Researcher: The target is the ribonuclease P protein component from Chloroflexota: MRRRADFDRVFQQGRHNSARLLALRSVPNEAQWTRCGYAVPKRVGNAVTRNLVRRRLREITRSLPVAEGYDLVISVRAEAAQATFAALKAELMLLLKRARLLEAPAEPRSRS

The starting antibody Fv, with heavy (HC) and light (LC) chains each numbered sequentially, is: VH: QVQLVQSGAEVKKPGSSVKVSCKASGGSSDVRGISWVRQAPGQGLEWMGGIDLDYKAPNYAQKFQGRVTITADESSAYMELSSLRSEDTAVYYCATYKDLRYVKVFFYWGQGTLVTVSS VL: DIQMTQSPSTLSASVGDRVTITCRASQNVNDYLAWYQQKPGKAPNLLIYKADELATGVPSRFSGSGSGTEFTLTISSLQPDDLATYYCQQNSDYRTFGQGTKVEVK

Computed backbone of the complex, before any changes:
Amino acid sequence: MRRRADFDRVFQQGRHNSARLLALRSVPNEAQWTRCGYAVPKRVGNAVTRNLVRRRLREITRSLPVAEGYDLVISVRAEAAQATFAALKAELMLLLKRARLLEAPAEPRSRS
Amino acid sequence: QVQLVQSGAEVKKPGSSVKVSCKASGGSSDVRGISWVRQAPGQGLEWMGGIDLDYKAPNYAQKFQGRVTITADESSAYMELSSLRSEDTAVYYCATYKDLRYVKVFFYWGQGTLVTVSS
Amino acid sequence: DIQMTQSPSTLSASVGDRVTITCRASQNVNDYLAWYQQKPGKAPNLLIYKADELATGVPSRFSGSGSGTEFTLTISSLQPDDLATYYCQQNSDYRTFGQGTKVEVK
């Protein structure tokens, strides 16, 4: 997530999906790739804990077939402080699927 | 084929607002979003912003942030420009794109709406 | 803020000539580059998308090439119907048009 205005736009105009550990807000953007922001509030833990959760979510997001052309904010709930990597991944996949942002594996395409 | 039909020409005074409509028809299932592009007399094309018709979520060029409002209903999009100045005299086009996975270009254009801002 | 610069601003050529218009981006736009044709008094029409893909119904004398920051629109054999202004547009991040190239047919 690049700017505060982009972050605010996702909260004001995005679609909301939530679950026990994470919440996802998503809105179409005007770029050719998806951009992600991570909201990790202080109630999740100290700075070390928050940075670990943020890093894990970045890694998970990069590993998933996320639809391109969206601005996303992944909000972390307090319950996520003790969650495993696998639990975070499973829940992010669920939220992306609910938002229709988790793509099926695609057939390789010829280069244009 | 998608057809985009815009509302008629308008003459406005400085400081007022204008709202231009754009109705999409003929293959509307392919229309993912509507954008607005303007062209001042003798000048080039300038993208103002657009709206995703599913999310009804607009996005604006930085230059127009705060003065332009883009909305949509089931088959139409609307662009409202406020605090008009003589420099806003232009032909306003709506244009649509298909979501061709990472290809968001303007396949279909409306006929244009002349907005003249004069005292 | 991706700026697009076209050259030349105006060109004049004879029927049958090969015409080349260039477009430069201020930063890498990969292949997210489109070309539009606008005839006097009309709305623009899409010619090329994704740098080199011809839009439906566009004559094969039009072609596009390039990637990154440098792009070219070529008309292999200029026709009288090609009298128009041509615009490039990046669509990598937001949308920015070049200033246009007016093509005059002698």
């Amino acid at each position: 997530m690049r700017r505060r205005a982009d972050f605010d736009r996702v909260f004001q105009q995005g679609r909301h999906n939530s679950a026990r550990l994470l919440a996802l807000r998503s809105v179409p953007n005007e770029a050719q790739w998806t951009r992600c922001g991570y909201a990790v509030p202080k109630r999740v833990g100290n700075a070390v804990t928050r940075n670990l959760v943020r890093r894990r979510l970045r890694e998970i997001t990069r590993s998933l077939p996320v639809a391109e052309g969206y601005d996303l904010v992944i909000s972390v709930r307090a319950e996520a402080a003790q969650a495993t990597f696998a639990a975070l991944k499973a829940e992010l996949m669920l939220l992306l699927k609910r938002a229709r942002l988790l793509e099926a594996p695609a057939e390789p395409r010829s280069r244009s | 084929q998608v057809q985009l039909v815009q509302s008629g020409a308008e003459v406005k005074k400085p400081g007022s607002s204008v709202k231009v409509s754009c109705k999409a028809s003929g293959g509307s299932s392919d229309v993912r979003g509507i954008s607005w592009v303007r062209q001042a007399p003798g000048q080039g094309l300038e993208w103002m912003g657009g709206i995703d018709l599913d999310y009804k979520a607009p996005n604006y060029a930085q230059k127009f942030q705060g003065r332009v409002t883009i909305t949509a209903d089931e088959s139409s999009a609307y662009m409202e420009l406020s605090s008009l100045r003589s420099e806003d005299t232009a032909v306003y086009y709506c244009a649509t794109y298909k979501d061709l996975r990472y290809v968001k270009v303007f396949f279909y254009w409306g006929q244009g709406t002349l907005v003249t801002v004069s005292s | 803020d991706i700026q697009m610069t076209q050259s030349p601003s105006t060109l004049s050529a004879s029927v049958g000539d090969r015409v080349t218009i260039t477009c430069r981006a201020s930063q890498n736009v990969n292949d997210y580059l489109a070309w539009y044709q606008q005839k006097p008094g009309k709305a623009p029409n899409l010619l090329i998308y994704k740098a080199d893909e011809l839009a439906t119904g566009v004559p094969s004398r039009f072609s596009g090439s390039g990637s990154g920051t440098e792009f070219t629109l070529t008309i292999s054999s200029l026709q009288p119907d090609d009298l128009a202004t041509y615009y490039c547009q990046q669509n990598s991040d937001y949308r920015t048009f070049g200033q246009g190239t007016k093509v005059e047919v002698k």

Modeller: All structures and binding changes here are computed by a model that evaluates predicted interfaces, and none is measured.

Researcher: What happens with isoleucine in place of LC Tyr94 and aspartate in place of LC Arg95?

Modeller: The pair is predicted to be severely damaging, so the starting design remains the incumbent. LC Tyr94 normally hydrogen-bonds to target Arg3 and lies against target Glu30, which forms a salt bridge with LC Arg95. Aspartate may repel that glutamate, but this design has no reliable pose to explain the result.

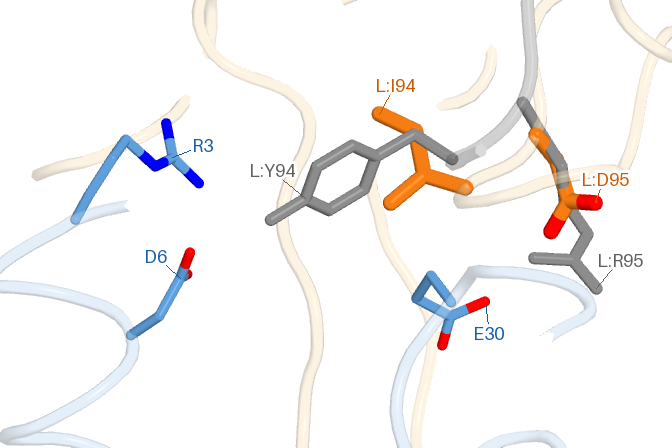
Isoleucine in place of LC Tyr94 and aspartate in place of LC Arg95, overlaid on the earlier pose near target Arg3, Asp6 and Glu30, with old side chains gray, new ones orange and target residues blue. Each close-up shows one of several predicted models, with close polar atoms joined by dashes; the discussion ignores those that don't recur across predictions.

Researcher: And threonine in place of HC Pro58, with tyrosine in place of LC Ser92?

Modeller: Predicted binding improves, and both carry forward. Threonine keeps the backbone hydrogen bond to target Arg9 and adds backbone and side-chain bonds to target Gln13, which proline only leans against. Tyrosine retains the backbone bond to target Gln32 and lays its ring against target Trp33. Either gain could offset the lost salt bridge between LC Asp93 and target Arg35.

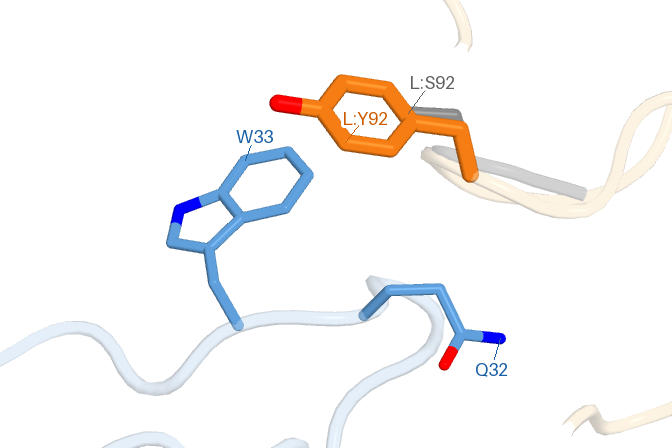
Tyrosine in place of LC Ser92, beside target Gln32 and Trp33.

Researcher: What about glutamine in place of HC Gly33 and lysine in place of HC Tyr102?

Modeller: These are expected to help, and both join the incumbent. Glutamine hydrogen-bonds to target Glu30, where glycine has no side chain to offer. HC Tyr97 and LC Arg95 also gain bonds to that residue, and the salt bridge to target Arg35 returns, though one to target Glu103 goes. Position 102 stays peripheral, so the network around target Glu30 seems the likelier cause.

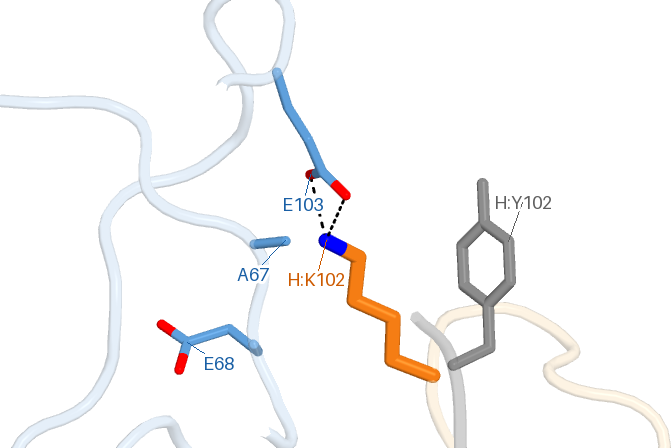
Lysine in place of HC Tyr102, near target Ala67, Glu68 and Glu103.

Researcher: Suppose we put glycine in place of HC Gln33 and valine in place of HC Tyr55?

Modeller: Predicted binding drops sharply, and neither is kept. Glycine surrenders the bond to target Glu30, as does HC Tyr97. HC Tyr55 covers target Arg15, Val27, Pro28 and Tyr70, whereas valine reaches only the proline, probably being too short for this broad patch.

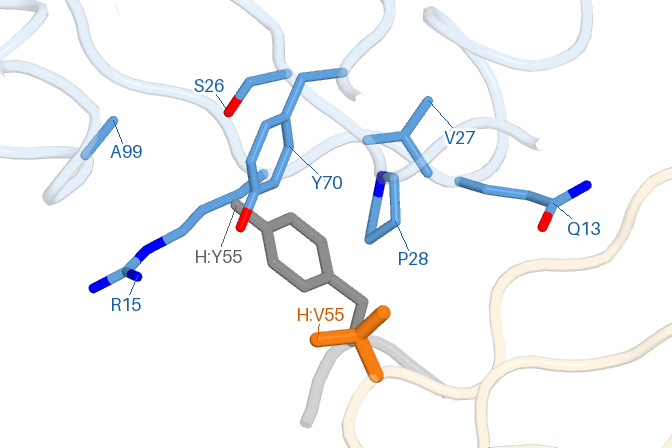
Valine in place of HC Tyr55, near target Arg15, Val27, Pro28 and Tyr70.

Researcher: How about threonine in place of HC Ser28, phenylalanine in place of HC Asp52 and leucine in place of HC Asp99?

Modeller: The combination is predicted to be advantageous and becomes the incumbent. Aspartate at 52 meets only target Pro28, while phenylalanine extends along target Pro28, Asn29 and Glu30, also removing a negative charge near that glutamate. HC Lys104 gains contact with target Gln32. The other two positions make no lasting target contact before or after, so the ring is a plausible but unisolated cause.

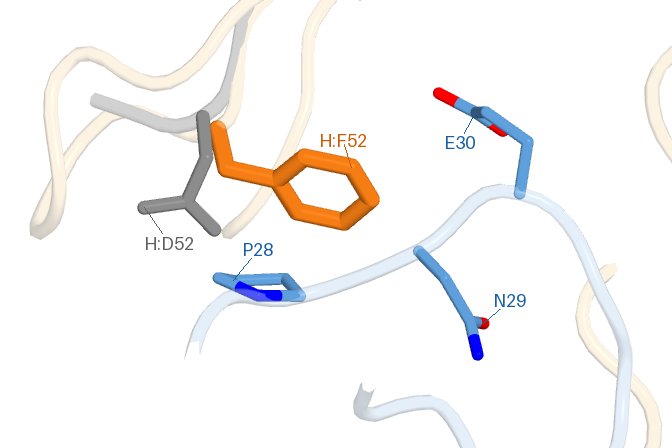
Phenylalanine in place of HC Asp52, beside target Pro28, Asn29 and Glu30.

Researcher: What do glycine in place of HC Asp54 and tryptophan in place of LC Tyr94 do?

Modeller: They are expected to hurt, so the incumbent stays. Glycine preserves the backbone bond to target Arg15 but cannot form aspartate's salt bridge to it. Tryptophan reproduces tyrosine's contacts with target Glu30, which points toward the missing charge as the cost.

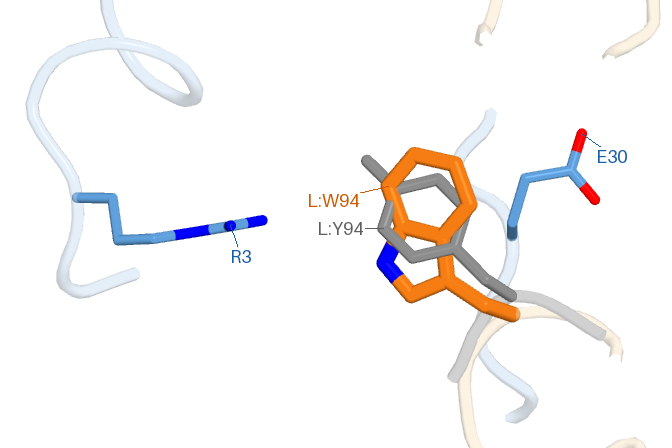
Tryptophan in place of LC Tyr94, near target Arg3 and Glu30.

Researcher: And glutamate in place of HC Phe52, with leucine in place of HC Lys104?

Modeller: That design is predicted to be very damaging and is dropped. Glutamate touches only target Pro28, and HC Gln33 loses its bond to target Glu30. Lysine donates hydrogen bonds to the backbone of target Asn29 and Ala31 and holds target Gln32. Leucine has no side-chain donor and merely grazes that glutamine. Both replacements appear to loosen the same target loop.

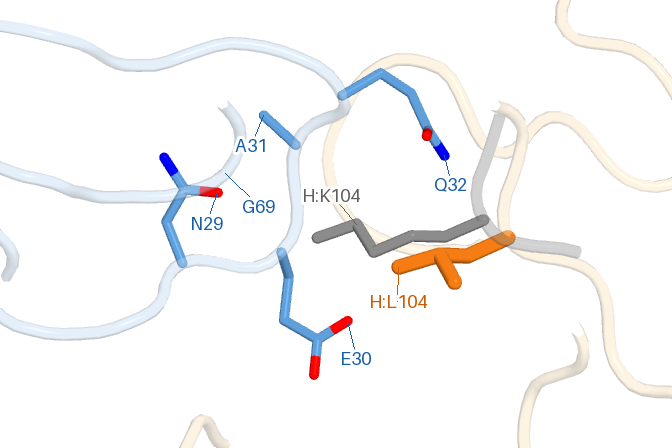
Leucine in place of HC Lys104, near target Asn29, Ala31 and Gln32.

Researcher: What about alanine in place of HC Asp54 and asparagine in place of HC Val103?

Modeller: Predicted binding is reduced, and both are discarded. Like glycine, alanine keeps the backbone bond to target Arg15 without the salt bridge. Asparagine loses valine's faint contact with target Gln32, and neighbouring HC Lys104 lets go of it too. Either loss could matter.

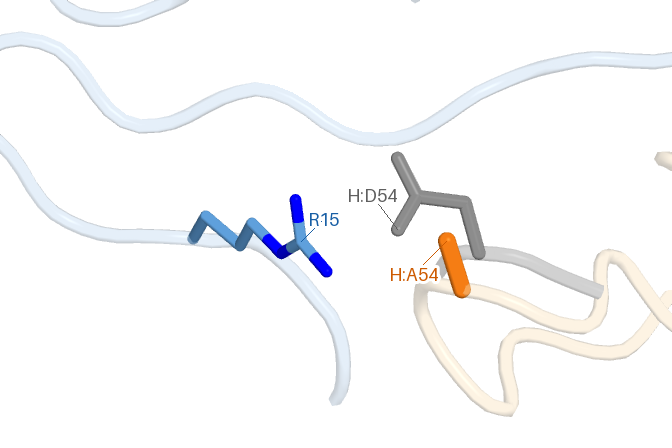
Alanine in place of HC Asp54, beside target Arg15.

Researcher: How does leucine in place of HC Phe52 fare with leucine in place of HC Tyr97?

Modeller: The pair is expected to hurt badly, leaving the incumbent standing. Leucine at 52 retains only target Pro28, suggesting that hydrophobicity cannot substitute for the ring's reach. At 97, tyrosine both rests against and hydrogen-bonds to target Glu30, while leucine has no stable target contact.

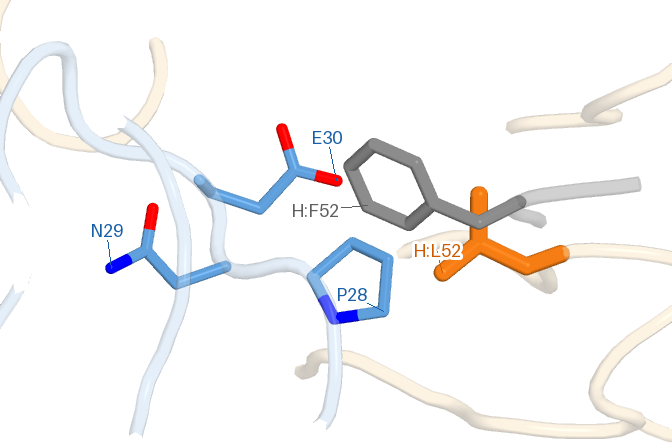
Leucine in place of HC Phe52, near target Pro28, Asn29 and Glu30.

Researcher: And tyrosine in place of HC Asp54, with lysine in place of HC Val103?

Modeller: Predicted binding falls steeply, so neither stays. Tyrosine lies against target Arg15 but forfeits both the salt bridge and the backbone bond. HC Thr58 also loses bonds to target Arg9 and Gln13, so the bulk may disturb CDR-H2. Lysine, like valine, only brushes target Gln32.

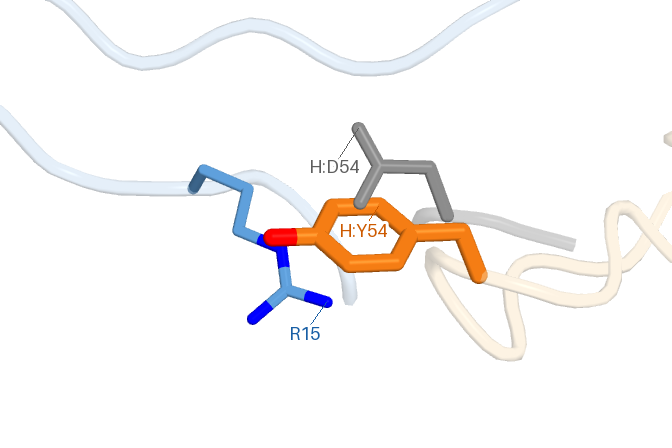
Tyrosine in place of HC Asp54, beside target Arg15.

Researcher: What follows from lysine in place of HC Tyr97 and glycine in place of LC Tyr94?

Modeller: This is predicted to be damaging, and the incumbent holds. Lysine forms a salt bridge with target Glu30 and glycine keeps the backbone bond to it, but both rings that enclose it are gone. HC Lys104 also loses its bonds to the target backbone. An extra charge pair apparently cannot repay those losses.

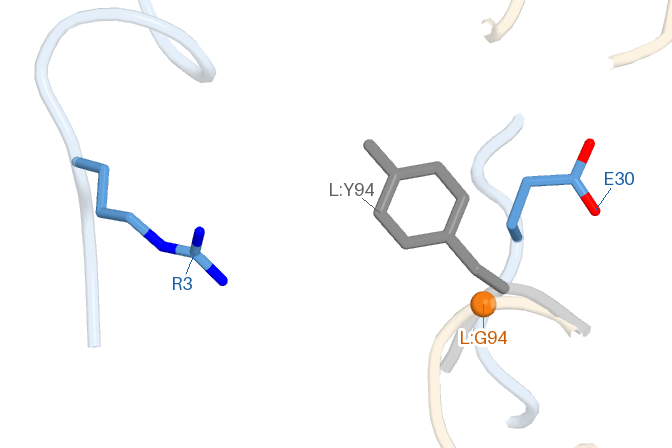
Glycine in place of LC Tyr94, near target Arg3 and Glu30.

Researcher: What about glutamine in place of HC Phe52 and arginine in place of HC Tyr97?

Modeller: A large reduction in binding is predicted, and the design is set aside. Glutamine reaches only target Pro28, like every non-aromatic residue seen at 52. Arginine trades tyrosine's contacts with target Glu30 for a salt bridge, while HC Gln33 loses its bond there and HC Asp54 its bridge to target Arg15. Fit seems to matter more here than added charge.

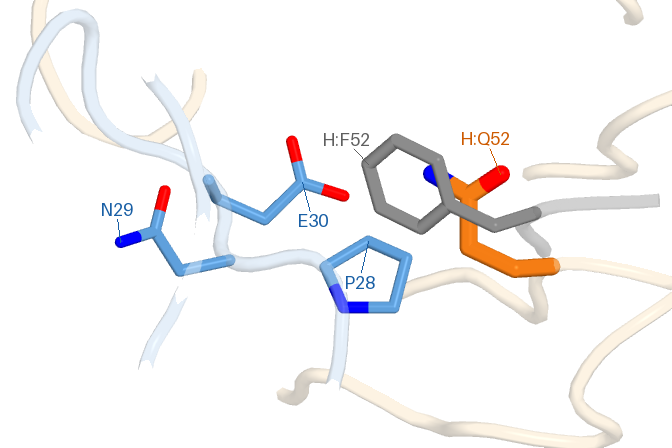
Glutamine in place of HC Phe52, near target Pro28, Asn29 and Glu30.

Researcher: And leucine in place of HC Tyr55, with lysine in place of LC Arg95?

Modeller: Together they are expected to hurt, so neither is adopted. Leucine keeps target Arg15 and Val27 but misses target Pro28 and Tyr70. Lysine preserves the salt bridge to target Glu30 without the bond to its backbone, perhaps because one amine cannot span both sites as arginine's guanidinium does.

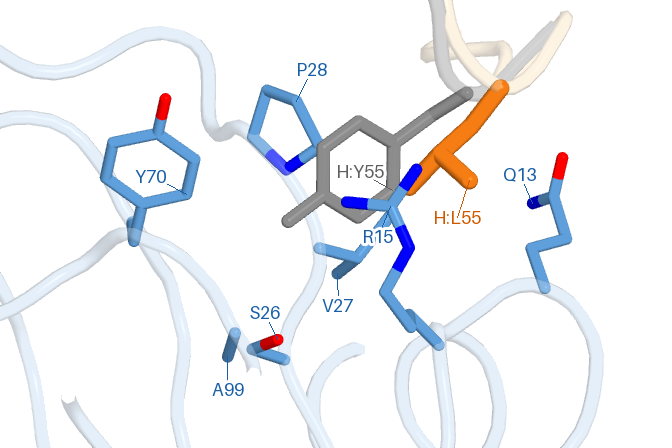
Leucine in place of HC Tyr55, near target Arg15, Val27, Pro28 and Tyr70.

Researcher: Consider arginine in place of HC Gln33, methionine in place of HC Tyr55 and phenylalanine in place of LC Tyr94.

Modeller: Predicted binding is greatly reduced, and the incumbent remains. Arginine turns glutamine's hydrogen bond to target Glu30 into a salt bridge, but HC Phe52 loses target Asn29 and Glu30, possibly through crowding. Methionine gains target Gly14 and gives up target Tyr70. LC Phe94 matches tyrosine's contacts, making it the least obvious contributor.

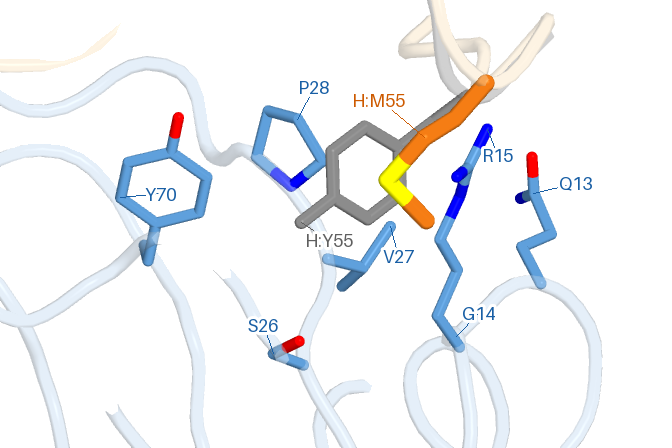
Methionine in place of HC Tyr55, near target Gly14, Arg15, Val27, Pro28 and Tyr70.

Researcher: What about glutamate in place of HC Asp54 and methionine in place of LC Tyr92?

Modeller: These are predicted to be tolerated, with binding about unchanged, so the incumbent is retained. Glutamate loses the backbone bond to target Arg15 but keeps that salt bridge and adds one to target Arg100. Methionine contacts target Trp33, as tyrosine does, and makes a backbone bond to target Gln32. Beside the uncharged replacements at 54, this suggests that the negative charge matters.

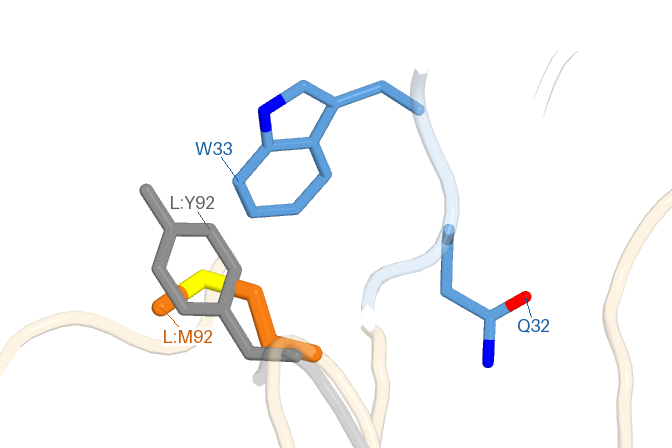
Methionine in place of LC Tyr92, beside target Gln32 and Trp33.

Researcher: And tryptophan in place of HC Tyr55, with serine in place of HC Lys56?

Modeller: The design is expected to hurt binding and is not kept. Tryptophan meets the same target residues as tyrosine, and serine, like lysine, hardly reaches target Gln13. The contacts do not explain this result.

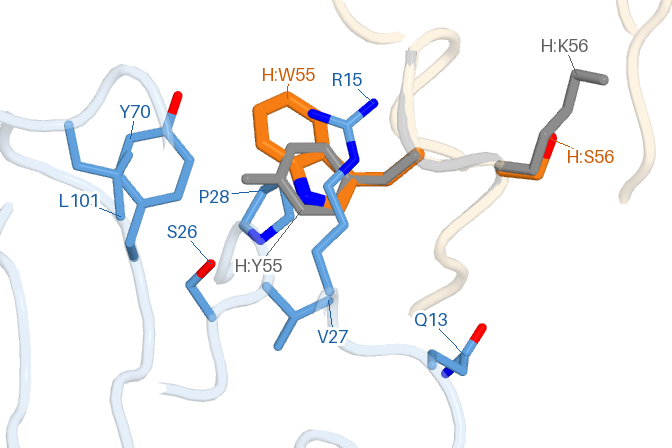
Tryptophan in place of HC Tyr55 and serine in place of HC Lys56, near target Gln13, Arg15, Val27, Pro28 and Tyr70.

Researcher: What happens with glutamine in place of HC Thr58 and proline in place of LC Tyr92?

Modeller: Predicted binding declines, and the incumbent stays. Glutamine keeps the backbone bonds to target Arg9 and Gln13 but lacks threonine's side-chain bond to the latter. Proline gains a backbone bond to target Gln32 and abandons target Trp33. Its rigidity may distort CDR-L3, since LC Asp93 loses its salt bridge and LC Tyr94 its backbone bond.

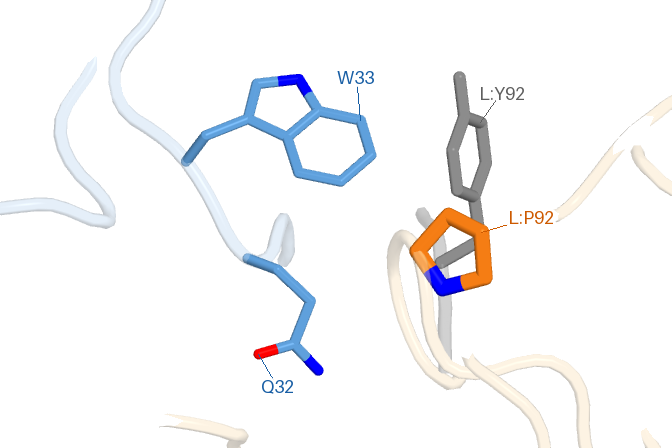
Proline in place of LC Tyr92, near target Gln32 and Trp33.

Researcher: Which design is best overall?

Modeller: The one carrying HC Thr28, Gln33, Phe52, Thr58, Leu99 and Lys102 with LC Tyr92. It has a confidently modelled interface and far better predicted binding than the start: VH: QVQLVQSGAEVKKPGSSVKVSCKASGGTSDVRQISWVRQAPGQGLEWMGGIFLDYKATNYAQKFQGRVTITADESSAYMELSSLRSEDTAVYYCATYKLLRKVKVFFYWGQGTLVTVSS VL: DIQMTQSPSTLSASVGDRVTITCRASQNVNDYLAWYQQKPGKAPNLLIYKADELATGVPSRFSGSGSGTEFTLTISSLQPDDLATYYCQQNYDYRTFGQGTKVEVK

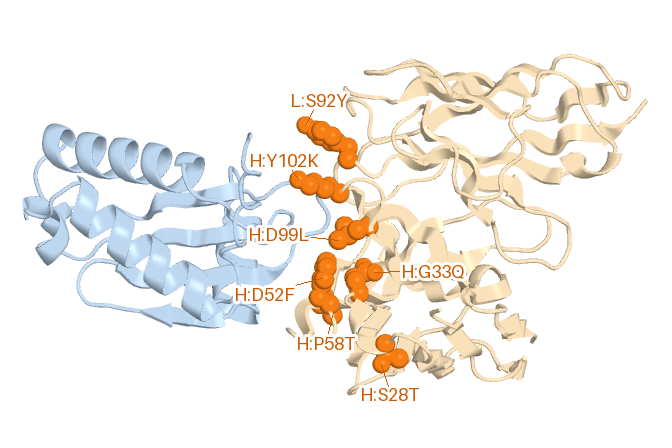
The final complex, with the target pale blue, the binder pale orange and side chains differing from the start as orange spheres.

Researcher: What does this target want from a binder?

Modeller: The predictions favor surrounding the target loop at Glu30, although the replacements come in groups, so individual roles are inferred. That glutamate suits hydrogen bonds from HC Gln33 and Tyr97, a salt bridge from LC Arg95, and aromatic cover from HC Trp47, HC Phe52 and LC Tyr94. HC Lys104 supplies a donor for the nearby target backbone.

Around that core, they favor an acid at HC 54 for target Arg15, tyrosine at HC 55 across target Val27, Pro28 and Tyr70, and threonine at HC 58 for target Gln13. Target Trp33 suits a sizeable hydrophobic surface at LC 92, such as tyrosine or methionine, and target Arg35 pairs with LC Asp93.

They disfavor shrinking the aromatic side chains, neutralizing HC 54, putting proline at LC 92, placing acids beside target Glu30, or trading its fitted neutral partners for extra positive charge.